Nanobody design against an avian beta-glucosidase

This site on a beta-glucosidase from Neognathae, possibly a single domain of the enzyme, poses a problem of mixed chemistry. Its strands carry hydrophobic side chains alongside glutamines, and the surrounding loops and helices mingle aromatic rings, prolines and charges. A binder has to cover the nonpolar surface without leaving polar groups buried and unpaired. All structures and outcomes described here are computational predictions, and none comes from an assay.

Target sequence: MENYTMEGRTYRYYGQEAPLYPFGYGLSYTTFQYRDLVLSPPALPVCANLSVSVVLENTGQRDGEEVVQLYLRWEQSSVPVPRWQLVAFRRVAVLAGRETKLSFQVVAEQRAIWAQDWHLEPGTFTLFVGGQQPGQQMRVPSEVLSARFTVTGAARPLRGC

Starting nanobody (VHH): QVQLVESGGGLVQAGGSLRLSCAASGRTSIILQTGWFRQAPGKEREFVAAIIWLGDRTYYADSVKGRFTISRDNAKNTVYLQMNSLKPEDTAVYYCAARAAVSPYVSNPGEYRYWGQGTQVTVSS

The predicted pose of the binder on its target:
């Protein structure tokens, strides 16, 4: 299937659409670092939401804003899924040399996949938090942190949650 | 959950304009992407336009570029489709759709979880 890769592997996500622009691609005149990424709970039932906290520090000499982005990756899935999906973002202003603690929620439906219905499955996921898409060219001097969590229990339709 | 309601459809002469609205209610804070799709009788549902909420980036089907504009008003939880220079081939039921994530496949209807009931647009010659 040499010339057919898009149709045969992840066809439910293929379109002939404009590519997604990189998010958080910085025009910032300062630098940011992320630390203390905490997922709570690190193992959760299929219908549960995930709480996320992280510290954002402005390590540079100027006040600035960061567009903090959360991406979700399925480590395995019963059907093709995109390599990752953006599930939250927030524009955050931080004074030079200061830091702020951020909280987000990643809701169960953001893990849903289409397999005859909208559906939640157990499995392992990676959450990425940073100022840019995971694997994007790292020209901005900030990190993309990641942590894994697991979803437990039997697969079930999303509407049953 | 999230409910979407389209409005603004109707009958219009070729060359005219219509503005469609997609009002969201319920858990609207989880919406990160909204699209417009259309379906003419006997045809497959096709992509028209999408807007992603990060940076308000917009995407259009080739058949509508330059004529249609998608926009949003976050305070009203409403997404709009301004349709100018309408043609008889734009006649269809227009659906808005939304999802709680952003992916590179904005034009794939299978990416959208929430759908409105549709609004009819008829363009007479």
């Amino acid at each position: 299937m040499e010339n057919y890769t898009m149709e045969g592997r992840t066809y439910r996500y293929y379109g002939q659409e404009a590519p997604l622009y990189p998010f958080g691609y910085g025009l910032s005149y300062t630098t940011f670092q992320y630390r203390d990424l905490v997922l709570s709970p690190p193992a959760l039932p299929v219908c549960a939401n995930l709480s996320v906290s992280v510290v954002l520090e402005n390590t540079g000499q100027r006040d600035g804003e960061e567009v903090v982005q959360l991406y979700l990756r399925w480590e395995q899935s019963s059907v093709p899924v995109p390599r990752w999906q953006l599930v939250a973002f927030r524009r955050v202003a931080v004074l030079a040399g200061r830091e702020t603690k951020l909280s987000f929620q990643v809701v169960a439906e953001q893990r849903a996949i289409w397999a005859q219905d909208w559906h939640l499955e157990p499995g392992t996921f990676t959450l990425f938090v940073g100022g840019q898409q995971p694997g994007q060219q790292m020209r901005v001097p900030s990190e993309v942190l990641s942590a894994r969590f697991t979803v437990t229990g039997a697969a079930r339709p999303l509407r049953g949650c | 959950q999230v409910q979407l309601v389209e409005s603004g459809g109707g009958l219009v002469q070729a060359g005219g304009s219509l503005r469609l609205s997609c009002a969201a209610s319920g858990r609207t804070s989880i919406i990160l992407q909204t699209g417009w799709f259309r379906q003419a009788p006997g045809k497959e549902r096709e992509f028209v336009a999408a807007i992603i909420w990060l940076g308000d980036r917009t995407y259009y089907a080739d058949s509508v570029k330059g004529r249609f504009t998608i926009s949003r008003d976050n305070a009203k939880n409403t997404v709009y489709l301004q349709m100018n220079s309408l043609k008889p081939e734009d006649t269809a039921v227009y659906y808005c759709a939304a999802r709680a994530a952003v992916s590179p496949y904005v034009s794939n209807p299978g990416e959208y979880r929430y759908w409105g009931q549709g609004t009819q647009v008829t363009v007479s010659s």

Numbering runs sequentially along each chain and follows no antibody scheme. In the starting model, the nanobody's CDR1 and CDR2 meet the target around F89, while CDR3 runs from target Y13 and Y14, past Q85 and L86, to E109 and W118. Each mutant is made from, and compared with, the best design so far, called the baseline.

Mutant 1. A100P, in CDR3, is predicted to be beneficial. The alanine makes a backbone hydrogen bond to Q110 on a target helix, and proline keeps that bond while also packing against Q110. The ring may both fill space and stiffen the loop. Other contacts rearrange too, including a new salt bridge from binder R27 to target E109. A100P enters the baseline.

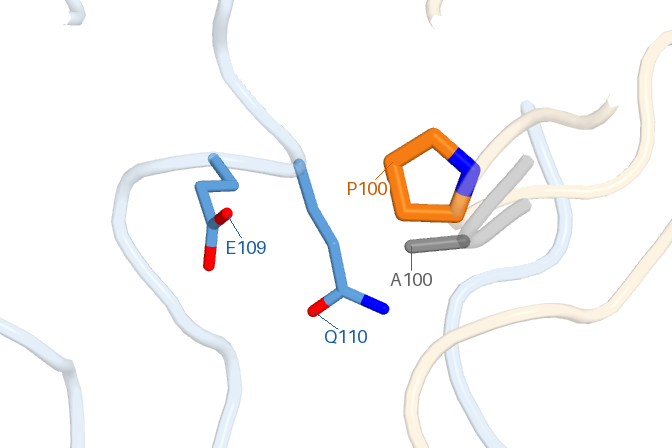
A100P beside target E109 and Q110, with the old side chain gray, the new one orange and target residues blue. Throughout, dashed lines are the polar contacts of just the one model drawn; the discussion ignores those that don't recur across predictions.

Mutant 2. Y105D, in CDR3, scores below the baseline. The tyrosine lies against target Y13, Y14, E17 and P82 and hydrogen-bonds to the backbone of Q16. Aspartate exchanges all this for a salt bridge with target R9, and the pose shifts. An exposed ion pair seems a poor substitute for the broad surface of the ring, so Y105 stays.

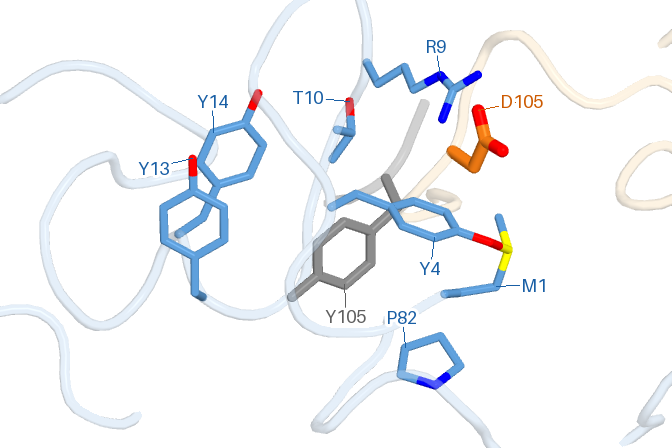
Y105D with target R9, Y13, Y14 and P82.

Mutant 3. The predicted effect of S103D, also in CDR3, is negative. Serine only grazes target L20 and P82, whereas aspartate packs on P82 and hydrogen-bonds to Q85. However, binder R99 loses its own bond to Q85, and binder P104 comes away from P82. The new contacts appear to displace existing ones, perhaps with an added cost for desolvating the carboxylate. Serine is retained.

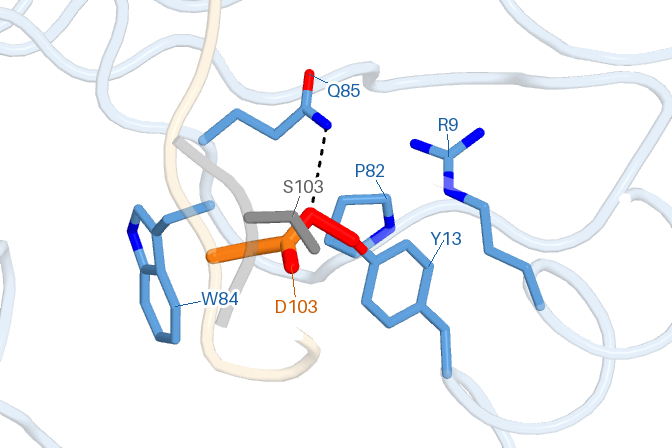
S103D with target P82, W84 and Q85.

Mutant 4. R113I, late in CDR3, is predicted to be neutral. Arginine packs on target W118 and L158 and hydrogen-bonds to the backbone of E109. Isoleucine gives up the bond but keeps the packing, which suggests that the nonpolar stem of arginine matters more here than its charged tip. The baseline is unchanged.

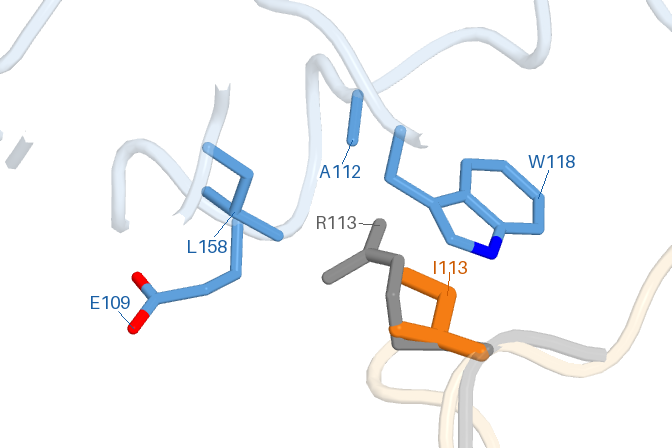
R113I with target E109, A112, W118 and L158.

Mutant 5. P100A combined with R113I underperforms in silico. Alanine keeps the backbone bond to target Q110 but no longer packs against it, while isoleucine again rests on W118 and L158. The pose shifts, and binder L54 loses target Q69. Since R113I alone makes little difference, removal of the proline is the likely cause, in agreement with mutant 1. Neither replacement is kept.

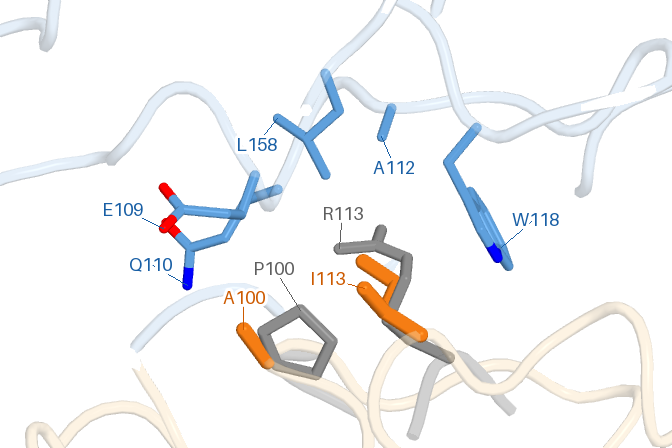
P100A and R113I with target E109, Q110, W118 and L158.

Mutant 6. V102F, in CDR3, is computed to be strongly unfavorable. Valine packs on L86 in a target strand, and the two residues share a backbone-to-backbone hydrogen bond. With phenylalanine the complex cannot be placed reliably, so its contacts are unknown. Plausibly the ring is too large for a position where the main chains approach so closely. V102 remains.

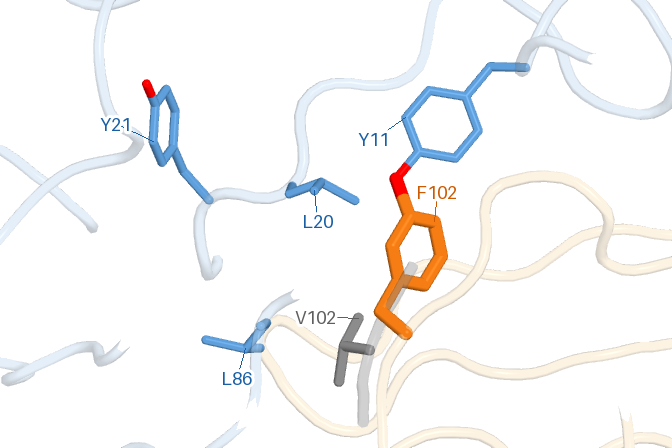
V102F with target Y11, L20, Y21 and L86.

Mutant 7. The CDR2 pair W53Y and L54I outperforms the baseline in silico. Tyrosine lies against target F89 as tryptophan does. Isoleucine preserves the leucine's contacts with target Q69, L86 and F89 and also reaches Y21 and V67. Its different branching may fit this largely hydrophobic surface more closely, but neither replacement is tested alone, so the gain belongs to the pair. Both are carried forward.

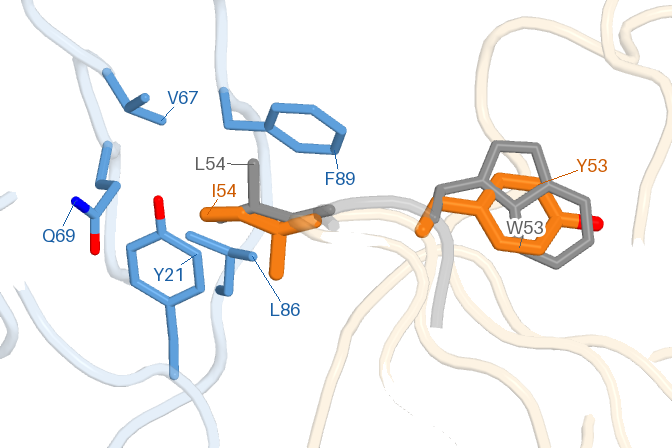
W53Y and L54I with target Y21, V67, Q69, L86 and F89.

Mutant 8. Together, V102L and R113N in CDR3 score far below the baseline. Leucine maintains the backbone bond and packing with target L86 and extends to Y21, while asparagine touches W118 but loses L158. The pose shifts, and binder Y105 leaves target P82. Crowding at 102 would fit mutant 6, and a short polar group at 113 may cover its hydrophobic partners poorly. The two effects cannot be separated, and the pair is dropped.

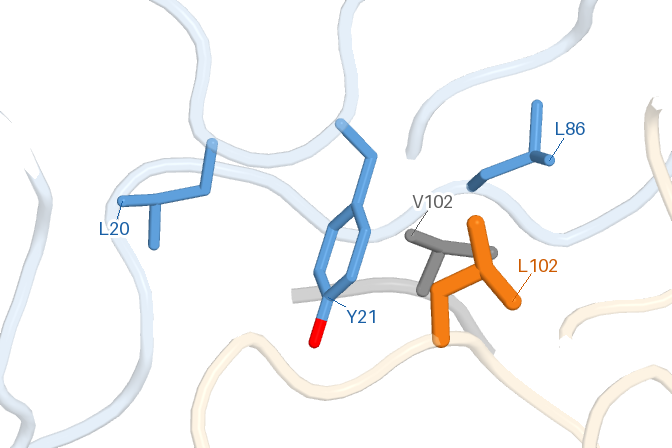
V102L with target L20, Y21 and L86.

Mutant 9. L32E in CDR1 with R57Y in CDR2 is predicted to be severely deleterious. In the baseline, leucine packs on target V87 and F89, and arginine merely brushes L20, Y21 and P22. The mutant yields no trustworthy pose. Putting a carboxylate against hydrophobic strand residues is the more obvious chemical liability, although the tyrosine could contribute. Both original residues stay.

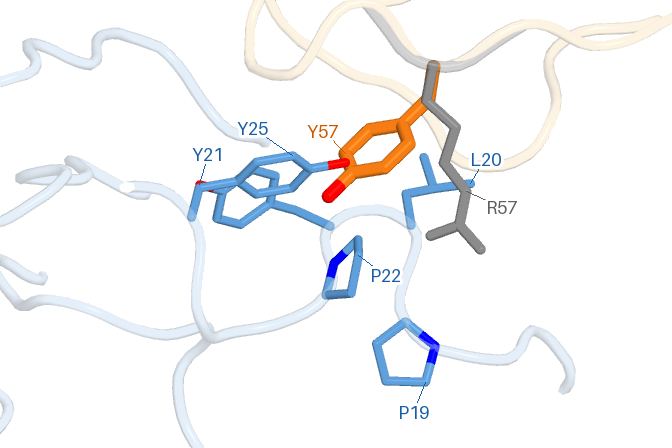
R57Y, laid onto the baseline's pose, with target L20, Y21, P22 and Y25.

Mutant 10. For I52K in CDR2 with Y105K in CDR3, the predicted effect is negative. Isoleucine packs on target L20, and tyrosine on Y13, Y14, E17 and P82. In a shifted pose, K52 only skims target E17 and L20, and K105 only skims E17. Neither lysine forms a salt bridge with that glutamate, so packing appears to be lost with little in return. The share of each is unknown, and neither is adopted.

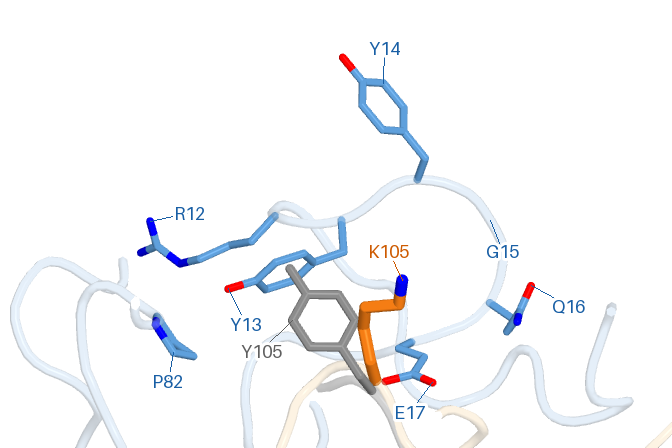
Y105K with target Y13, Y14, E17 and P82.

Mutant 11. L32V, in CDR1, underperforms the baseline in silico. Where leucine packs on target V87 and F89, the shorter valine hardly reaches them. New contacts from binder I30 and Y114 to target E109 do not compensate. The position seems to need length as well as hydrophobicity, and it keeps its leucine.

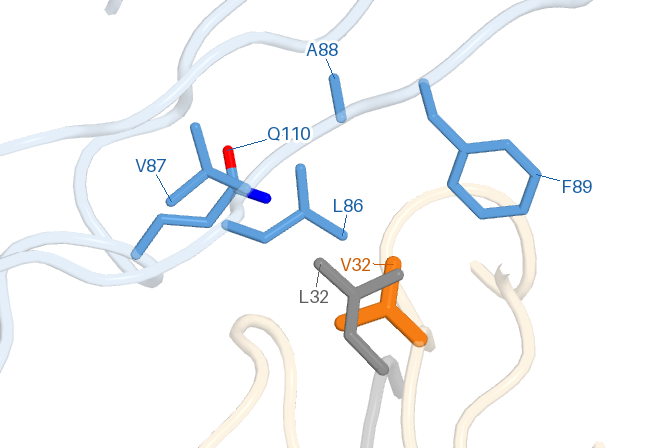
L32V with target L86, V87 and F89.

Mutant 12. R27L, in CDR1, leaves the predicted outcome about the same. Arginine forms a salt bridge with target E109, and leucine scarcely contacts it. The bridge therefore seems to contribute little, perhaps because water competes well for both charges. The baseline retains R27.

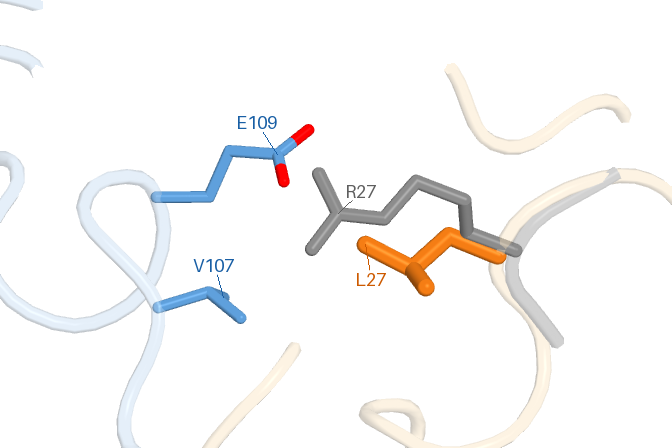
R27L with target V107 and E109.

Mutant 13. P104F, in CDR3, is computed to be unfavorable. Proline sits against target E17, L20 and P82, whereas phenylalanine holds only L20. The pose shifts, and neighboring binder Y105 also loses target P82. The compact proline probably shapes the loop to fit this surface in a way that the larger ring cannot, and it is kept.

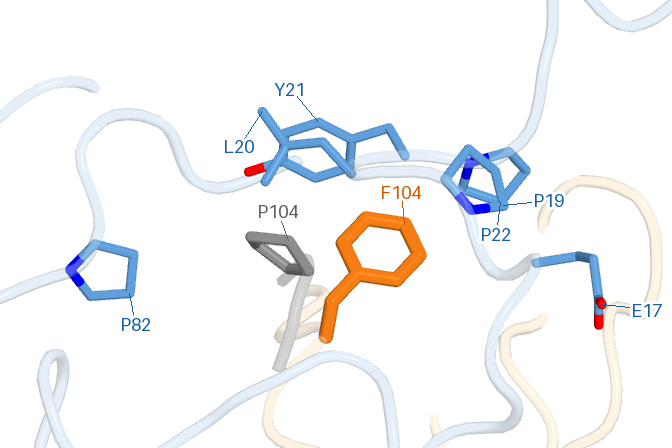
P104F with target E17, L20 and P82.

Mutant 14. R113M, in CDR3, scores above the baseline. Arginine in the current baseline packs on target W118 and L158 without the hydrogen bond seen earlier. Methionine keeps both partners and adds packing on E109, which binder P100 now also touches. A flexible, unbranched, uncharged chain may follow this surface better than arginine, or than the shorter isoleucine that is neutral in an earlier baseline. R113M is carried forward.

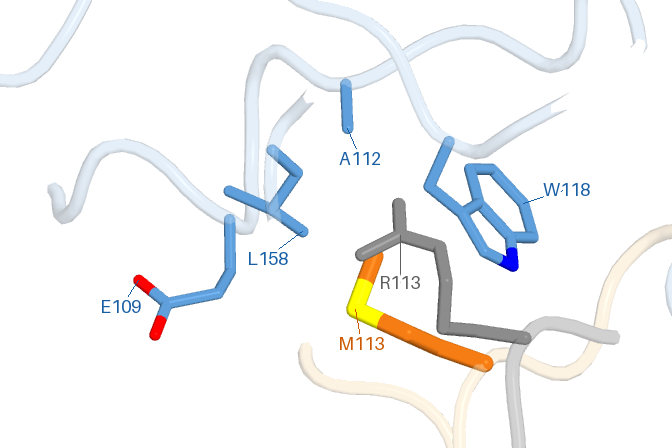
R113M with target E109, A112, W118 and L158.

Mutant 15. E111D, in CDR3, has no appreciable predicted effect. Glutamate lies at the fringe of target P82 and W118, and aspartate at the fringe of W118 alone. Shortening a side chain so lightly engaged, while keeping its charge, apparently changes little. E111 stays.

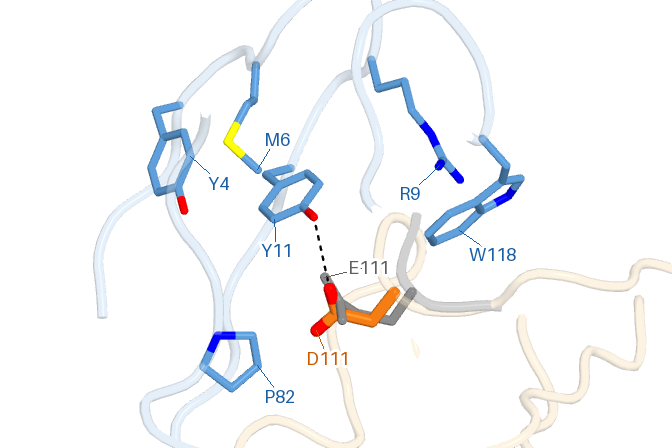
E111D with target P82 and W118.

Mutant 16. M113W, in CDR3, is predicted to be strongly deleterious. Tryptophan still packs on target W118 and L158, and trades the methionine's contact with E109 for one with A112. That small exchange does not explain so large a drop, though the rigid indole may be hard to accommodate. Methionine is retained.

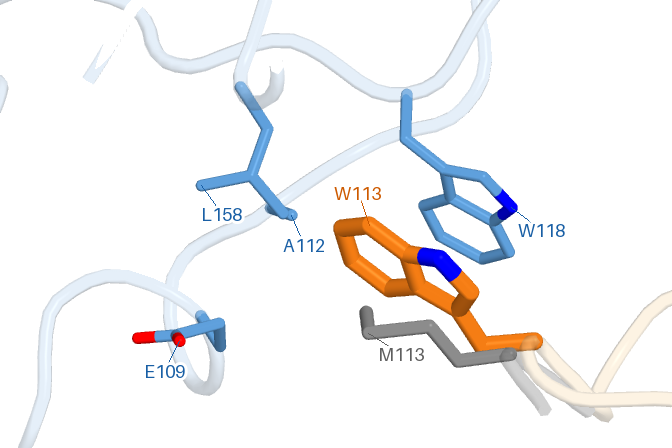
M113W with target E109, A112, W118 and L158.

The best design overall is mutant 14, which carries W53Y, L54I, A100P and R113M. It scores far above the starting nanobody, and its interface is predicted with confidence.

Final sequence: QVQLVESGGGLVQAGGSLRLSCAASGRTSIILQTGWFRQAPGKEREFVAAIIYIGDRTYYADSVKGRFTISRDNAKNTVYLQMNSLKPEDTAVYYCAARPAVSPYVSNPGEYMYWGQGTQVTVSS

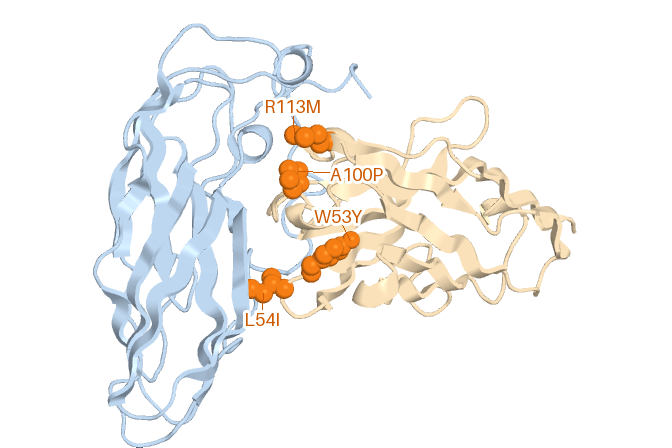
The final complex, with the target pale blue, the binder pale orange and side chains that differ from the start as orange spheres.

The predictions favor closely fitted, mostly nonpolar side chains against this target. On the strand surface formed by target V67, Q69, L86, V87 and F89, they favor leucine at binder position 32 and the Y53 and I54 pair. Binder V102 joins the backbone of target L86, and both mutants that enlarge it fare much worse, although only phenylalanine is tested alone. Proline is preferred at 100, against target Q110, and at 104, against L20 and P82. Tyrosine suits 105, also beside target P82, and a small serine at 103 leaves binder R99 bonded to target Q85. Against target E109, W118 and L158, methionine is the best residue tried at 113.

The same predictions argue against shortening L32, against bulky aromatics at 102, 104 and 113, and against aspartate at 103 or 105. Charges introduced at 32 and 52 are suspect too, though they appear only in double mutants. Binder positions 27 and 111 tolerate the replacements tried. A new salt bridge or hydrogen bond is not enough to make a design score higher here, particularly when it costs existing packing.